The starting design was an antibody Fv modelled against an HNH endonuclease signature motif containing protein from Enterobacteriaceae.

Target sequence: MTKTQIELEEVRDRLTICSGYEWEIYPKNNRYIVSEYGEIYTTIGKGRILKPSVMKSGYIRYNLENGHEYIHRIVSFTFWGDQTEDGLEVDHIDRNKSNNHYTNLRWVTRKENCNNRGRRSKK

Starting Fv: VH: EVQLVESGGGLVQPGGSLRLSCAASGFSIKDEIMSWVRQAPGKGLEWVSVIWADGSTDYADSVKGRFTISRHNSKNTLYLQMNSLRAEDTAVYYCARLNPPRTVWGQGTTVTVSS VL: DIVMTQSPSFLSASVGDRVTITCRASQGINKYLAWYQQKPGKAPKLLIYAASNLASGVPSRFSGSGSGTEFTLTISSLQPEDFATYYCQQLTPDYPPTFGQGTKLEIK

This is the structural model for those sequences.
């Protein structure tokens, strides 16, 4: 049974209030709600927080209704929008594959992975 | 409700100092990218400063060396320390979370630098 | 810093008109582009993010397009409440978030 948009927004808002950080409805499948940290809440059934799989590569993956997907791609699509039309991949800015906060993720080409483009002034 | 509320603006003489505060509610600023953006009377939006998720900072050239952005995570508050103020710093100062899909802006606080 | 340039700086139009505002980036920013509407005395309001995604609560007459360095905001049928100043803003990760100079949309 599919929840209405209003019901989904109410769940999202309750998750945000309870956690103290942002949750957003996953644009590719509104049965899932994604936190800025890379947690996934399924609205299917009674609802629950999903458990991820940590791959040997260090990437974190979820088994969603429509197949396997990496959390860094889910978070980037949700918070940064879809850049896949331009052939881009998602990169971890700090190179820590377990840090899937949306501020640590960027859409890049493979060439851009080695590029120091637009570095912050001095850190 | 997600909200940012600025305070600390006012009238100050050239060469003076002010500290702006921005209280956040409804979300934690701890790991966010937070910015100060200003708007002089009748002018456009000008980015002033950013604090990145890792705590590093950047400044517009016009304020570098005079302004300092910081945050206090347990108070959930962003600050802008403004020193050596000049007349051209006169503006409404907004604190903001500019990253999509939902941006958050404060109402702004007015800083007037005049003798 | 990535320089954002808008055109036109001023636009005069009538209710019902189709209007287009353009924004150019000094370097490629993929689709890391937002559009804002600002009315006098108010904070800016997000209209479009990721170049083409309509923000929540924004009427469907607003649309955005572009990628790389060239971007457009289109209002398909101008309404009285759309008279405001519009800003583009890039938010490319690791780059300070810079704004275009603005486009003031006035009643003809």
């Amino acid at each position: 049974m599919t929840k209405t948009q209003i019901e989904l927004e109410e769940v999202r808002d309750r998750l945000t209030i309870c956690s103290g950080y942002e949750w957003e409805i996953y644009p590719k499948n509104n049965r899932y709600i994604v936190s800025e940290y890379g947690e996934i809440y399924t609205t299917i059934g009674k609802g629950r927080i999903l458990k991820p799989s940590v791959m040997k590569s260090g990437y974190i993956r979820y088994n969603l209704e429509n197949g396997h997907e990496y959390i860094h791609r889910i978070v980037s699509f949700t918070f940064w929008g879809d850049q896949t039309e331009d052939g881009l991949e998602v990169d971890h800015i700090d190179r820590n594959k377990s840090n899937n906060h949306y501020t640590n993720l960027r859409w890049v080409t493979r060439k851009e992975n080695c590029n120091n483009r637009g570095r912050r002034s001095k850190k | 409700e997600v909200q940012l509320v600025e305070s600390g603006g006012g009238l100050v003489q050239p060469g003076g100092s002010l500290r702006l505060s921005c209280a956040a509610s409804g979300f934690s600023i701890k790991d966010e990218i937070m910015s100060w953006v200003r708007q002089a009377p009748g002018k456009g939006l000008e980015w002033v400063s950013v604090i990145w998720a890792d705590g590093s900072t950047d400044y517009a050239d016009s304020v570098k060396g005079r302004f300092t952005i910081s945050r206090h995570n347990s108070k959930n508050t962003l600050y802008l320390q403004m020193n050596s103020l000049r007349a051209e710093d006169t503006a409404v100062y907004y604190c903001a979370r500019l990253n999509p899909p939902r941006t958050v802006w404060g109402q702004g606080t007015t800083v007037t630098v005049s003798s | 810093d990535i320089v954002m340039t808008q055109s036109p700086s001023f636009l005069s139009a009538s209710v019902g008109d189709r209007v287009t505002i353009t924004c150019r980036a000094s370097q490629g920013i993929n689709k890391y582009l937002a559009w804002y509407q600002q009315k006098p005395g108010k904070a800016p309001k997000l209209l479009i993010y990721a170049a083409s995604n309509l923000a929540s609560g924004v009427p469907s007459r607003f649309s955005g397009s572009g990628s790389g360095t060239e971007f457009t905001l289109t209002i398909s049928s101008l309404q009285p409440e759309d008279f405001a100043t519009y800003y583009c803003q890039q938010l490319t990760p690791d780059y300070p978030p810079t704004f275009g100079q603005g486009t003031k949309l006035e009643i003809k």

Numbering is sequential along each chain. Binder residues are marked VH or VL, and unmarked residues are the target's. All structures and binding effects here were computed, not measured.

CDR-H3 lay across F79, W80 and Y102, with its arginines reaching E22, while CDR-H1 met Y37 and CDR-H2 met R120. On the light side, CDR-L1 covered Q83, L88 and W107, and CDR-L3 ran from W80 to R106. This design was the first template, meaning the best so far, on which each round was built.

## Round 1: VL Y32D

VL Y32, in CDR-L1, packed against W80, Q83 and W107 and hydrogen-bonded to the W107 backbone. The Y32D variant was predicted to be a far worse binder than the template and was dropped. It could not be placed reliably on the target. A short, charged aspartate probably could neither cover the tryptophans nor reach that backbone.

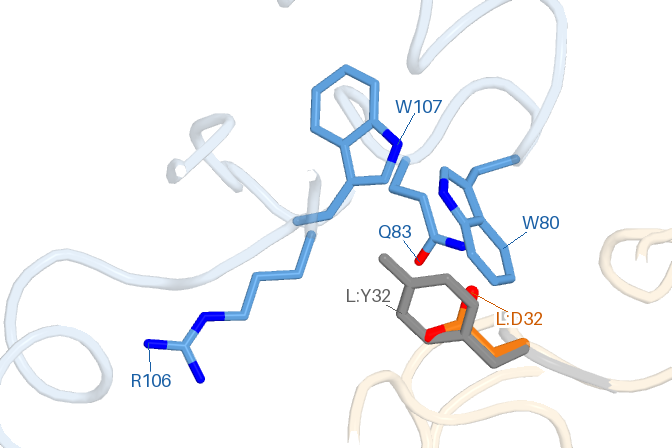
VL Y32D overlaid on the template's pose, with the old side chain gray, the new one orange, and target W80, Q83, R106 and W107 blue. Throughout, dashed lines are the polar contacts of just the one model drawn; some don't hold up in repeat predictions, and the text doesn't count them.

## Round 2: VL N30Y

VL N30, in the same loop, rested on L88. With N30Y, the Fv was expected to bind far more weakly, so the template stayed. No dependable pose emerged to explain this, though tyrosine may simply have been too long for the site.

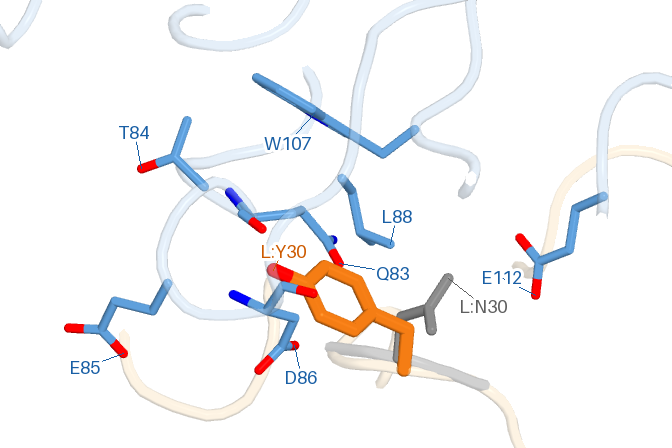
VL N30Y overlaid on the template's pose, near target D86, L88, W107 and E112.

## Round 3: VL N30H/T92S

VL N30, on L88, was changed together with VL T92, a CDR-L3 residue without a steady target contact. Carrying N30H/T92S, the binder rose in predicted affinity and became the template.

VL H30 stayed on L88 and added a hydrogen bond to E112, while VL S92 grazed W80. Elsewhere, VH R102 gained a salt bridge to E24, VL P93 reached I93, and VH S28 lost its backbone bond to G20. Histidine offers both a compact ring and a hydrogen-bond donor, a plausible fit here, but neither mutation was tested alone.

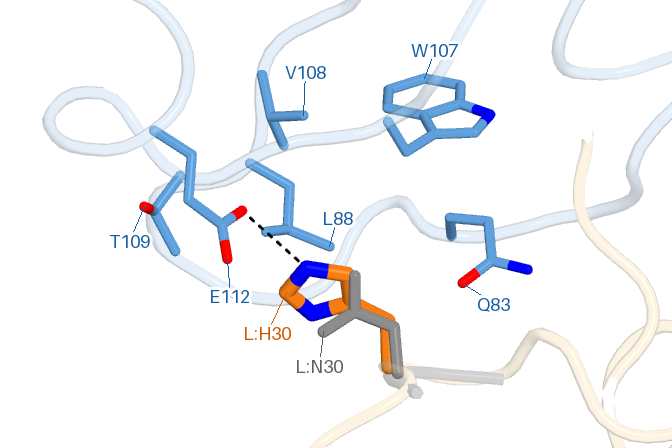
VL N30H beside target L88, W107, T109 and E112.

## Round 4: VH A53V/D54S

In CDR-H2, VH A53 just brushed T103, and VH D54 just brushed R120. A53V/D54S greatly weakened predicted binding and was discarded. The model found no convincing placement, and such slight contacts do not explain so large a loss. Valine may have crowded the loop, or the aspartate may have supported its turn.

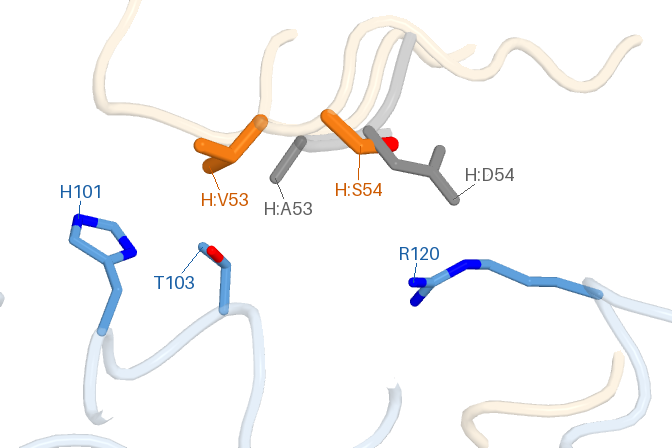
VH A53V/D54S overlaid on the template's pose, near target H101, T103 and R120.

## Round 5: VH R97Y and VL A50F

VH R97, at the base of CDR-H3, formed a salt bridge with E22, and VL A50, in CDR-L2, sat against G81. The R97Y/A50F variant bound far worse in the prediction and was not kept. Its pose was uncertain. Losing the charge pair or forcing a ring into an alanine's space could each have been responsible.

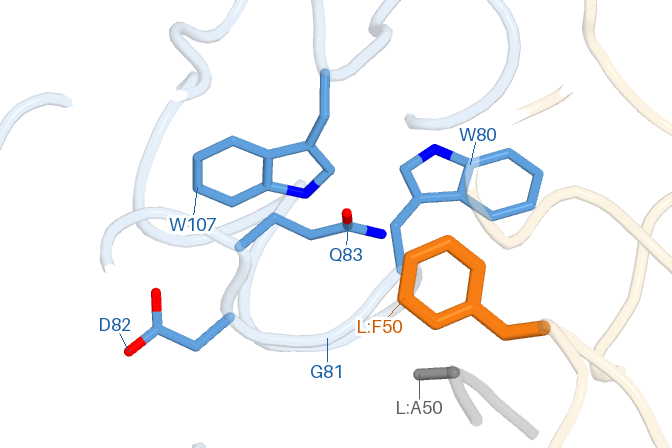
VL A50F near target W80, G81, D82 and Q83.

## Round 6: VH P101K

VH P101, in CDR-H3, packed against E24 and F79. The P101K variant was computed to be a better binder and replaced the template.

The lysine gave up F79 but lay along E24 and formed a salt bridge with it. VH P100 gained Y102, VH R102 packed against E24, and the VH S28 bond to G20 returned, whereas VH N99 lost a hydrogen bond to Y102 and VL K31 its bridge to E85. The new charge pair may have helped, as may freeing the loop from a proline.

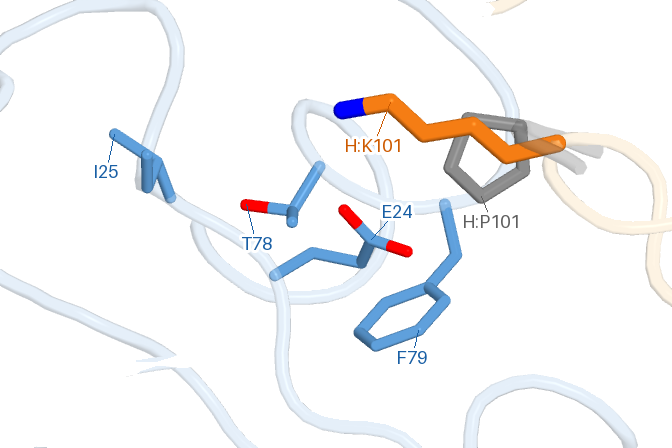
VH P101K beside target E24, I25, T78 and F79.

## Round 7: VH D54N and VL Y32F

VH D54 lay at the edge of R120, while VL Y32 packed against W80 and W107 and bonded to the W107 backbone. With D54N/Y32F, the Fv was predicted to bind far more weakly, and the template stood. No reliable pose was found. Phenylalanine lacks the hydroxyl that presumably made the backbone bond, but the lost VH D54 charge was also a suspect.

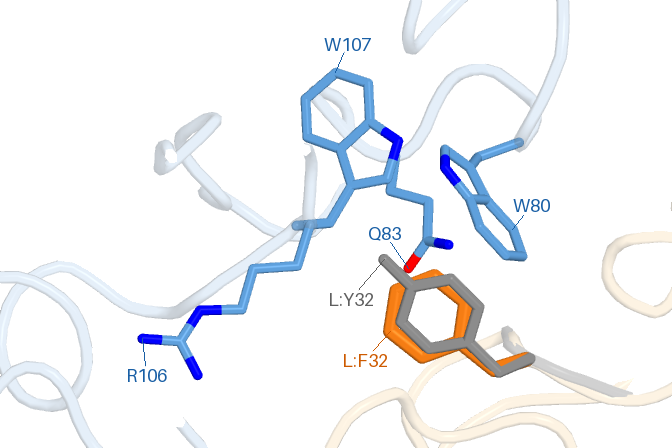
VL Y32F overlaid on the template's pose, near target W80, Q83, R106 and W107.

## Round 8: VL Y32H/D94G

VL Y32, on the two tryptophans, was mutated along with VL D94, the CDR-L3 salt-bridge partner of R106. Expected affinity fell steeply with Y32H/D94G, which was set aside. The binding mode was left unresolved. Histidine has less reach than tyrosine, and glycine removes the charge, so both loops may have lost their grip.

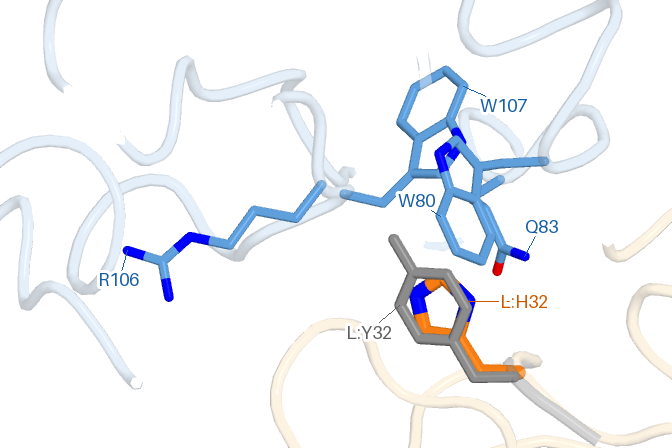
VL Y32H near target W80, Q83, R106 and W107.

## Round 9: VH P100Y and VL Y95F

VH P100 nestled against W80 and Y102, whereas VL Y95, in CDR-L3, had no lasting contact. P100Y/Y95F sharply weakened modelled binding and went no further.

VH Y100 kept W80 but lost Y102, and VL F95 only skimmed R117 and R120. VL K31 regained E85, but VL P93 came off W80. The larger ring may have disturbed the shared packing around that tryptophan, although the VL mutation could have contributed.

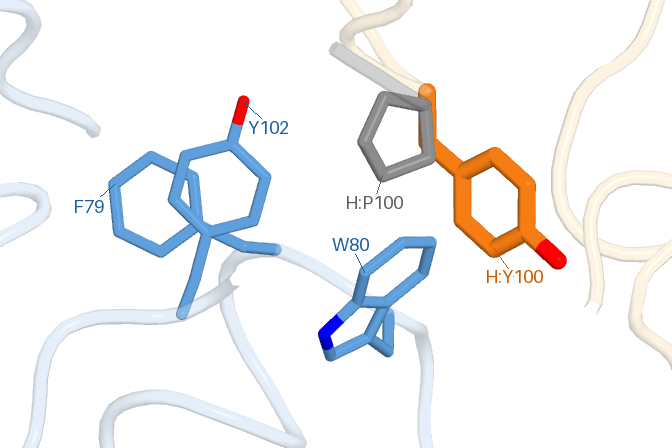
VH P100Y beside target F79, W80 and Y102.

## Round 10: VH N99H/K101L

VH N99 packed against Y102, and VH K101 was paired with E24. The N99H/K101L variant was predicted to bind better and was carried forward.

VH H99 contacted E22, F79 and Y102 and hydrogen-bonded to E36. VH L101 traded the salt bridge for packing on both E24 and F79. VH P100 also reached F79, while VH R102 lost its packing against E24 but kept its salt bridge. Fuller coverage of F79 probably helped, though the credit cannot be divided. Evidently VH 101 did not have to be positive.

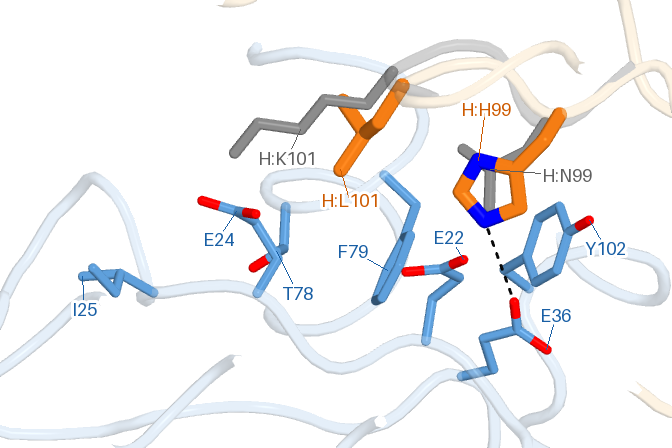
VH N99H/K101L among target E22, E24, E36, F79 and Y102.

## Round 11: VL H30N/L91F

VL H30 touched L88 and bonded to E112, while VL L91, in CDR-L3, made only glancing contact with W80. The H30N/L91F variant was computed to be about as good a binder as the template, which was retained.

VL N30 kept L88 without the hydrogen bond, VL F91 packed against W80, and VL Y95 picked up R119. Either the added packing offset the lost bond, or neither mattered much.

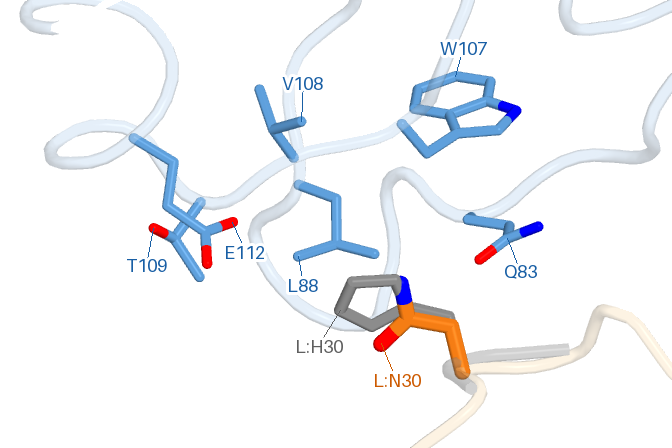
VL H30N beside target L88, W107, T109 and E112.

## Round 12: VL K31R/P93W

VL K31 packed against Q83, held it through a backbone hydrogen bond and formed a salt bridge with D86. VL P93 fitted among W80, I93 and R106. With K31R/P93W, the Fv was expected to bind far more weakly, and the pair was dropped.

VL R31 preserved the packing and bridge but not the hydrogen bond. VL W93 kept I93 and gained a backbone bond to R120, yet left W80 and R106. It was probably too bulky for the proline's niche, though the lost Q83 bond may also have counted.

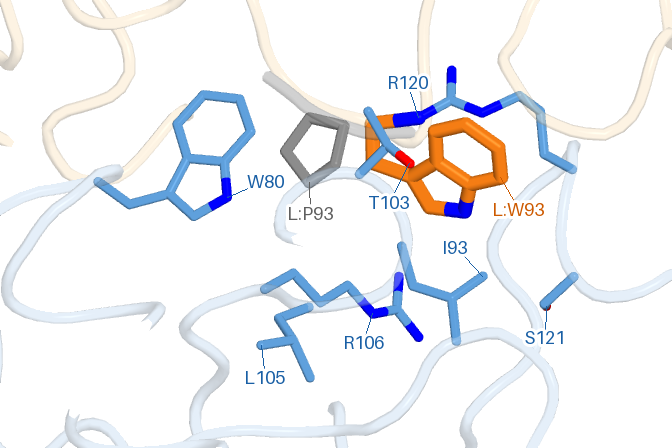
VL P93W near target W80, I93, R106 and R120.

## Round 13: VH F27L and VL H30L

VH F27, in CDR-H1, scarcely met G20, and VL H30 contacted L88 and E112. Predicted affinity held roughly steady with F27L/H30L, leaving the template unchanged.

VH L27 remained peripheral. VL L30 lost the E112 bond but packed against L88 and W107, and VL Y95 again reached R119. Hydrophobic contact seemed able to stand in for the hydrogen bond.

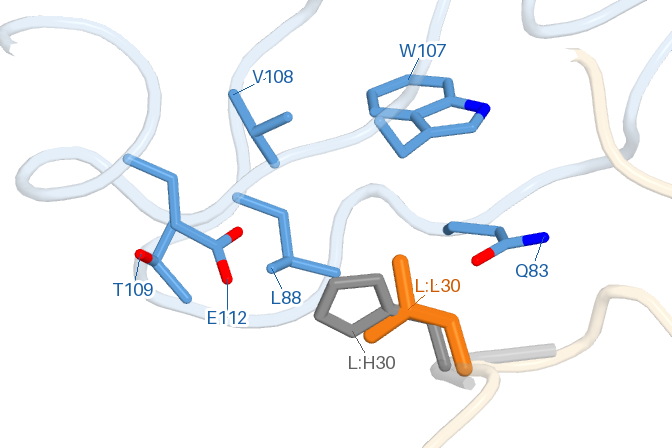
VL H30L beside target L88, W107, T109 and E112.

## Round 14: VL H30F/D94N

VL H30 bridged L88 and E112, while VL D94 paired with R106 and lay against G118. H30F/D94N weakened computed binding and was not adopted.

VL F30 packed against L88 and T109, and VL N94 only brushed R106, G118 and R119. Since rounds 11 and 13 had tolerated losing the E112 bond, the missing salt bridge was the likelier cause, although the larger ring could also have cost something.

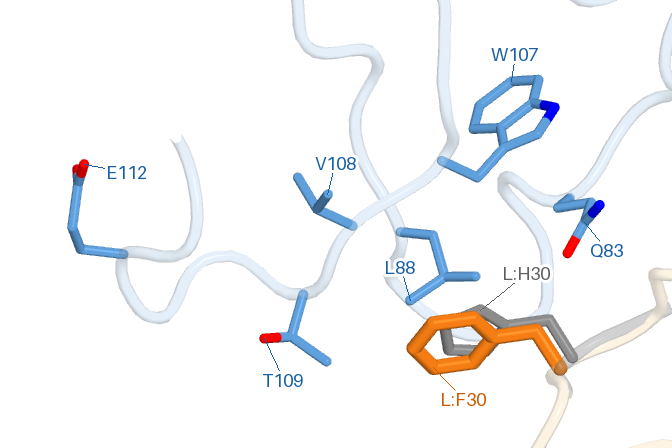
VL H30F beside target L88, W107, T109 and E112.

## Round 15: VH D31E/R97L

VH D31, in CDR-H1, packed against and hydrogen-bonded to Y37, and VH R97 did its packing and charge pairing at E22. The D31E/R97L variant bound far worse in the model and was discarded.

The pose shifted. VH E31 kept the Y37 bond and added a backbone bond to T103, but VH L97 held nothing steadily, and VH H99 lost E36 and Y102. Removing the arginine may have unmoored CDR-H3, though the longer glutamate could also have moved the Fv.

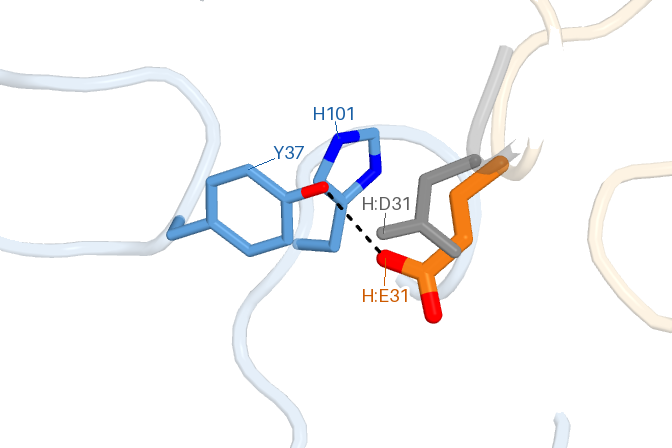
VH D31E beside target Y37 and H101.

## Round 16: VH E32Q and VL P93I

VH E32, in CDR-H1, bonded to Y102 while sitting near the like-charged E36. VL P93 contacted W80, I93 and R106. The E32Q/P93I variant was predicted to be a far worse binder, so the template remained.

VH Q32 bonded to both E36 and Y102, and VL I93 kept the proline's partners, so the contacts did not explain the loss. Proline may have been holding CDR-L3 in shape, which would also fit round 12.

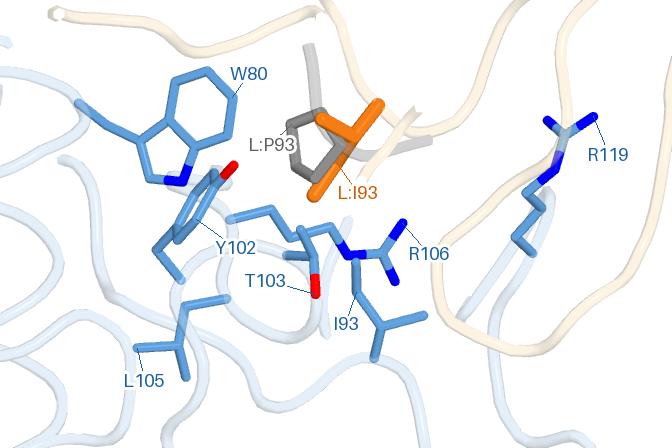
VL P93I among target W80, I93 and R106.

## Round 17: VH R97K and VL Y32F

VH R97 was paired with E22, and VL Y32 held W80, W107 and the W107 backbone. With R97K/Y32F, the Fv was expected to bind far more weakly, and it was not kept. No trustworthy pose resulted, although charge and ring were both conserved. Arginine's geometry, the tyrosine hydroxyl or both probably mattered.

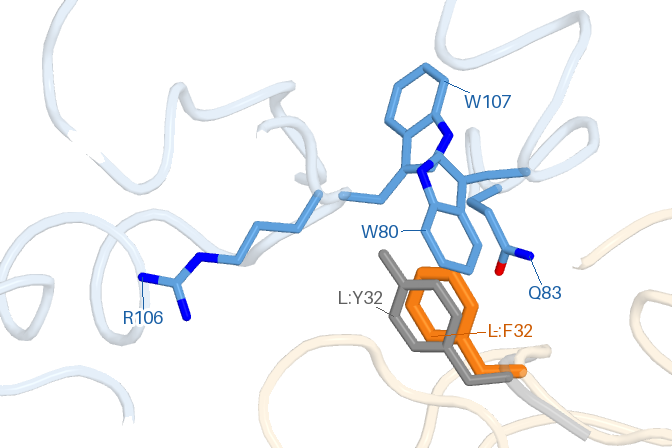
VL Y32F near target W80, Q83, R106 and W107.

## What the target wants

The best design was that of round 10, carrying VH N99H/P101L and VL N30H/T92S relative to the start. It was predicted to bind far better than the starting Fv, with a confidently modelled interface.

Final Fv: VH: EVQLVESGGGLVQPGGSLRLSCAASGFSIKDEIMSWVRQAPGKGLEWVSVIWADGSTDYADSVKGRFTISRHNSKNTLYLQMNSLRAEDTAVYYCARLHPLRTVWGQGTTVTVSS VL: DIVMTQSPSFLSASVGDRVTITCRASQGIHKYLAWYQQKPGKAPKLLIYAASNLASGVPSRFSGSGSGTEFTLTISSLQPEDFATYYCQQLSPDYPPTFGQGTKLEIK

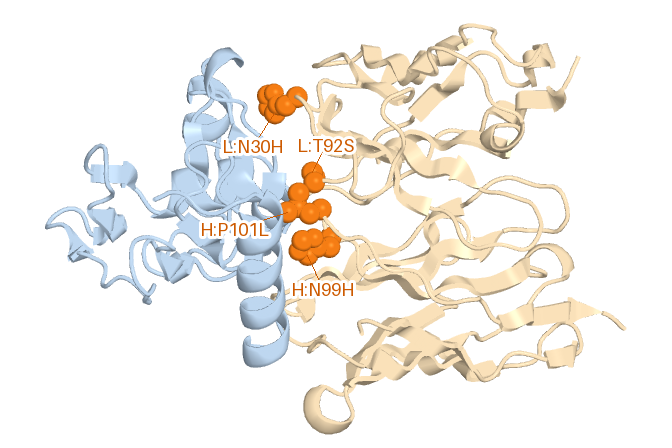
The final complex, with the target pale blue, the binder pale orange and side chains that differ from the start as orange spheres.

The predictions favored close coverage of the aromatic patch formed by F79, W80, Y102 and W107. CDR-H3 supplied it with histidine at VH 99, which also bonded to E36, proline at VH 100 and leucine at VH 101, where lysine had also improved on proline. The light chain contributed the ring and backbone-directed hydrogen bond of VL Y32 and the compact ring of VL P93.

Around that patch, the favored designs matched charges: VH R97 with E22, VH R102 with E22 and E24, VL K31 with D86, and VL D94 with R106. VL 30 was more forgiving, with histidine, asparagine and leucine all appearing in designs of similar predicted strength.

The predictions argued against tyrosine at VL 30, large aromatics at VH 100 or VL 93, and replacing VL Y32, VL P93, VL D94, VH D54 or VH R97. Only VL Y32D and VL N30Y were harmful when tested alone, so the other cautions rest on paired mutations and are less certain.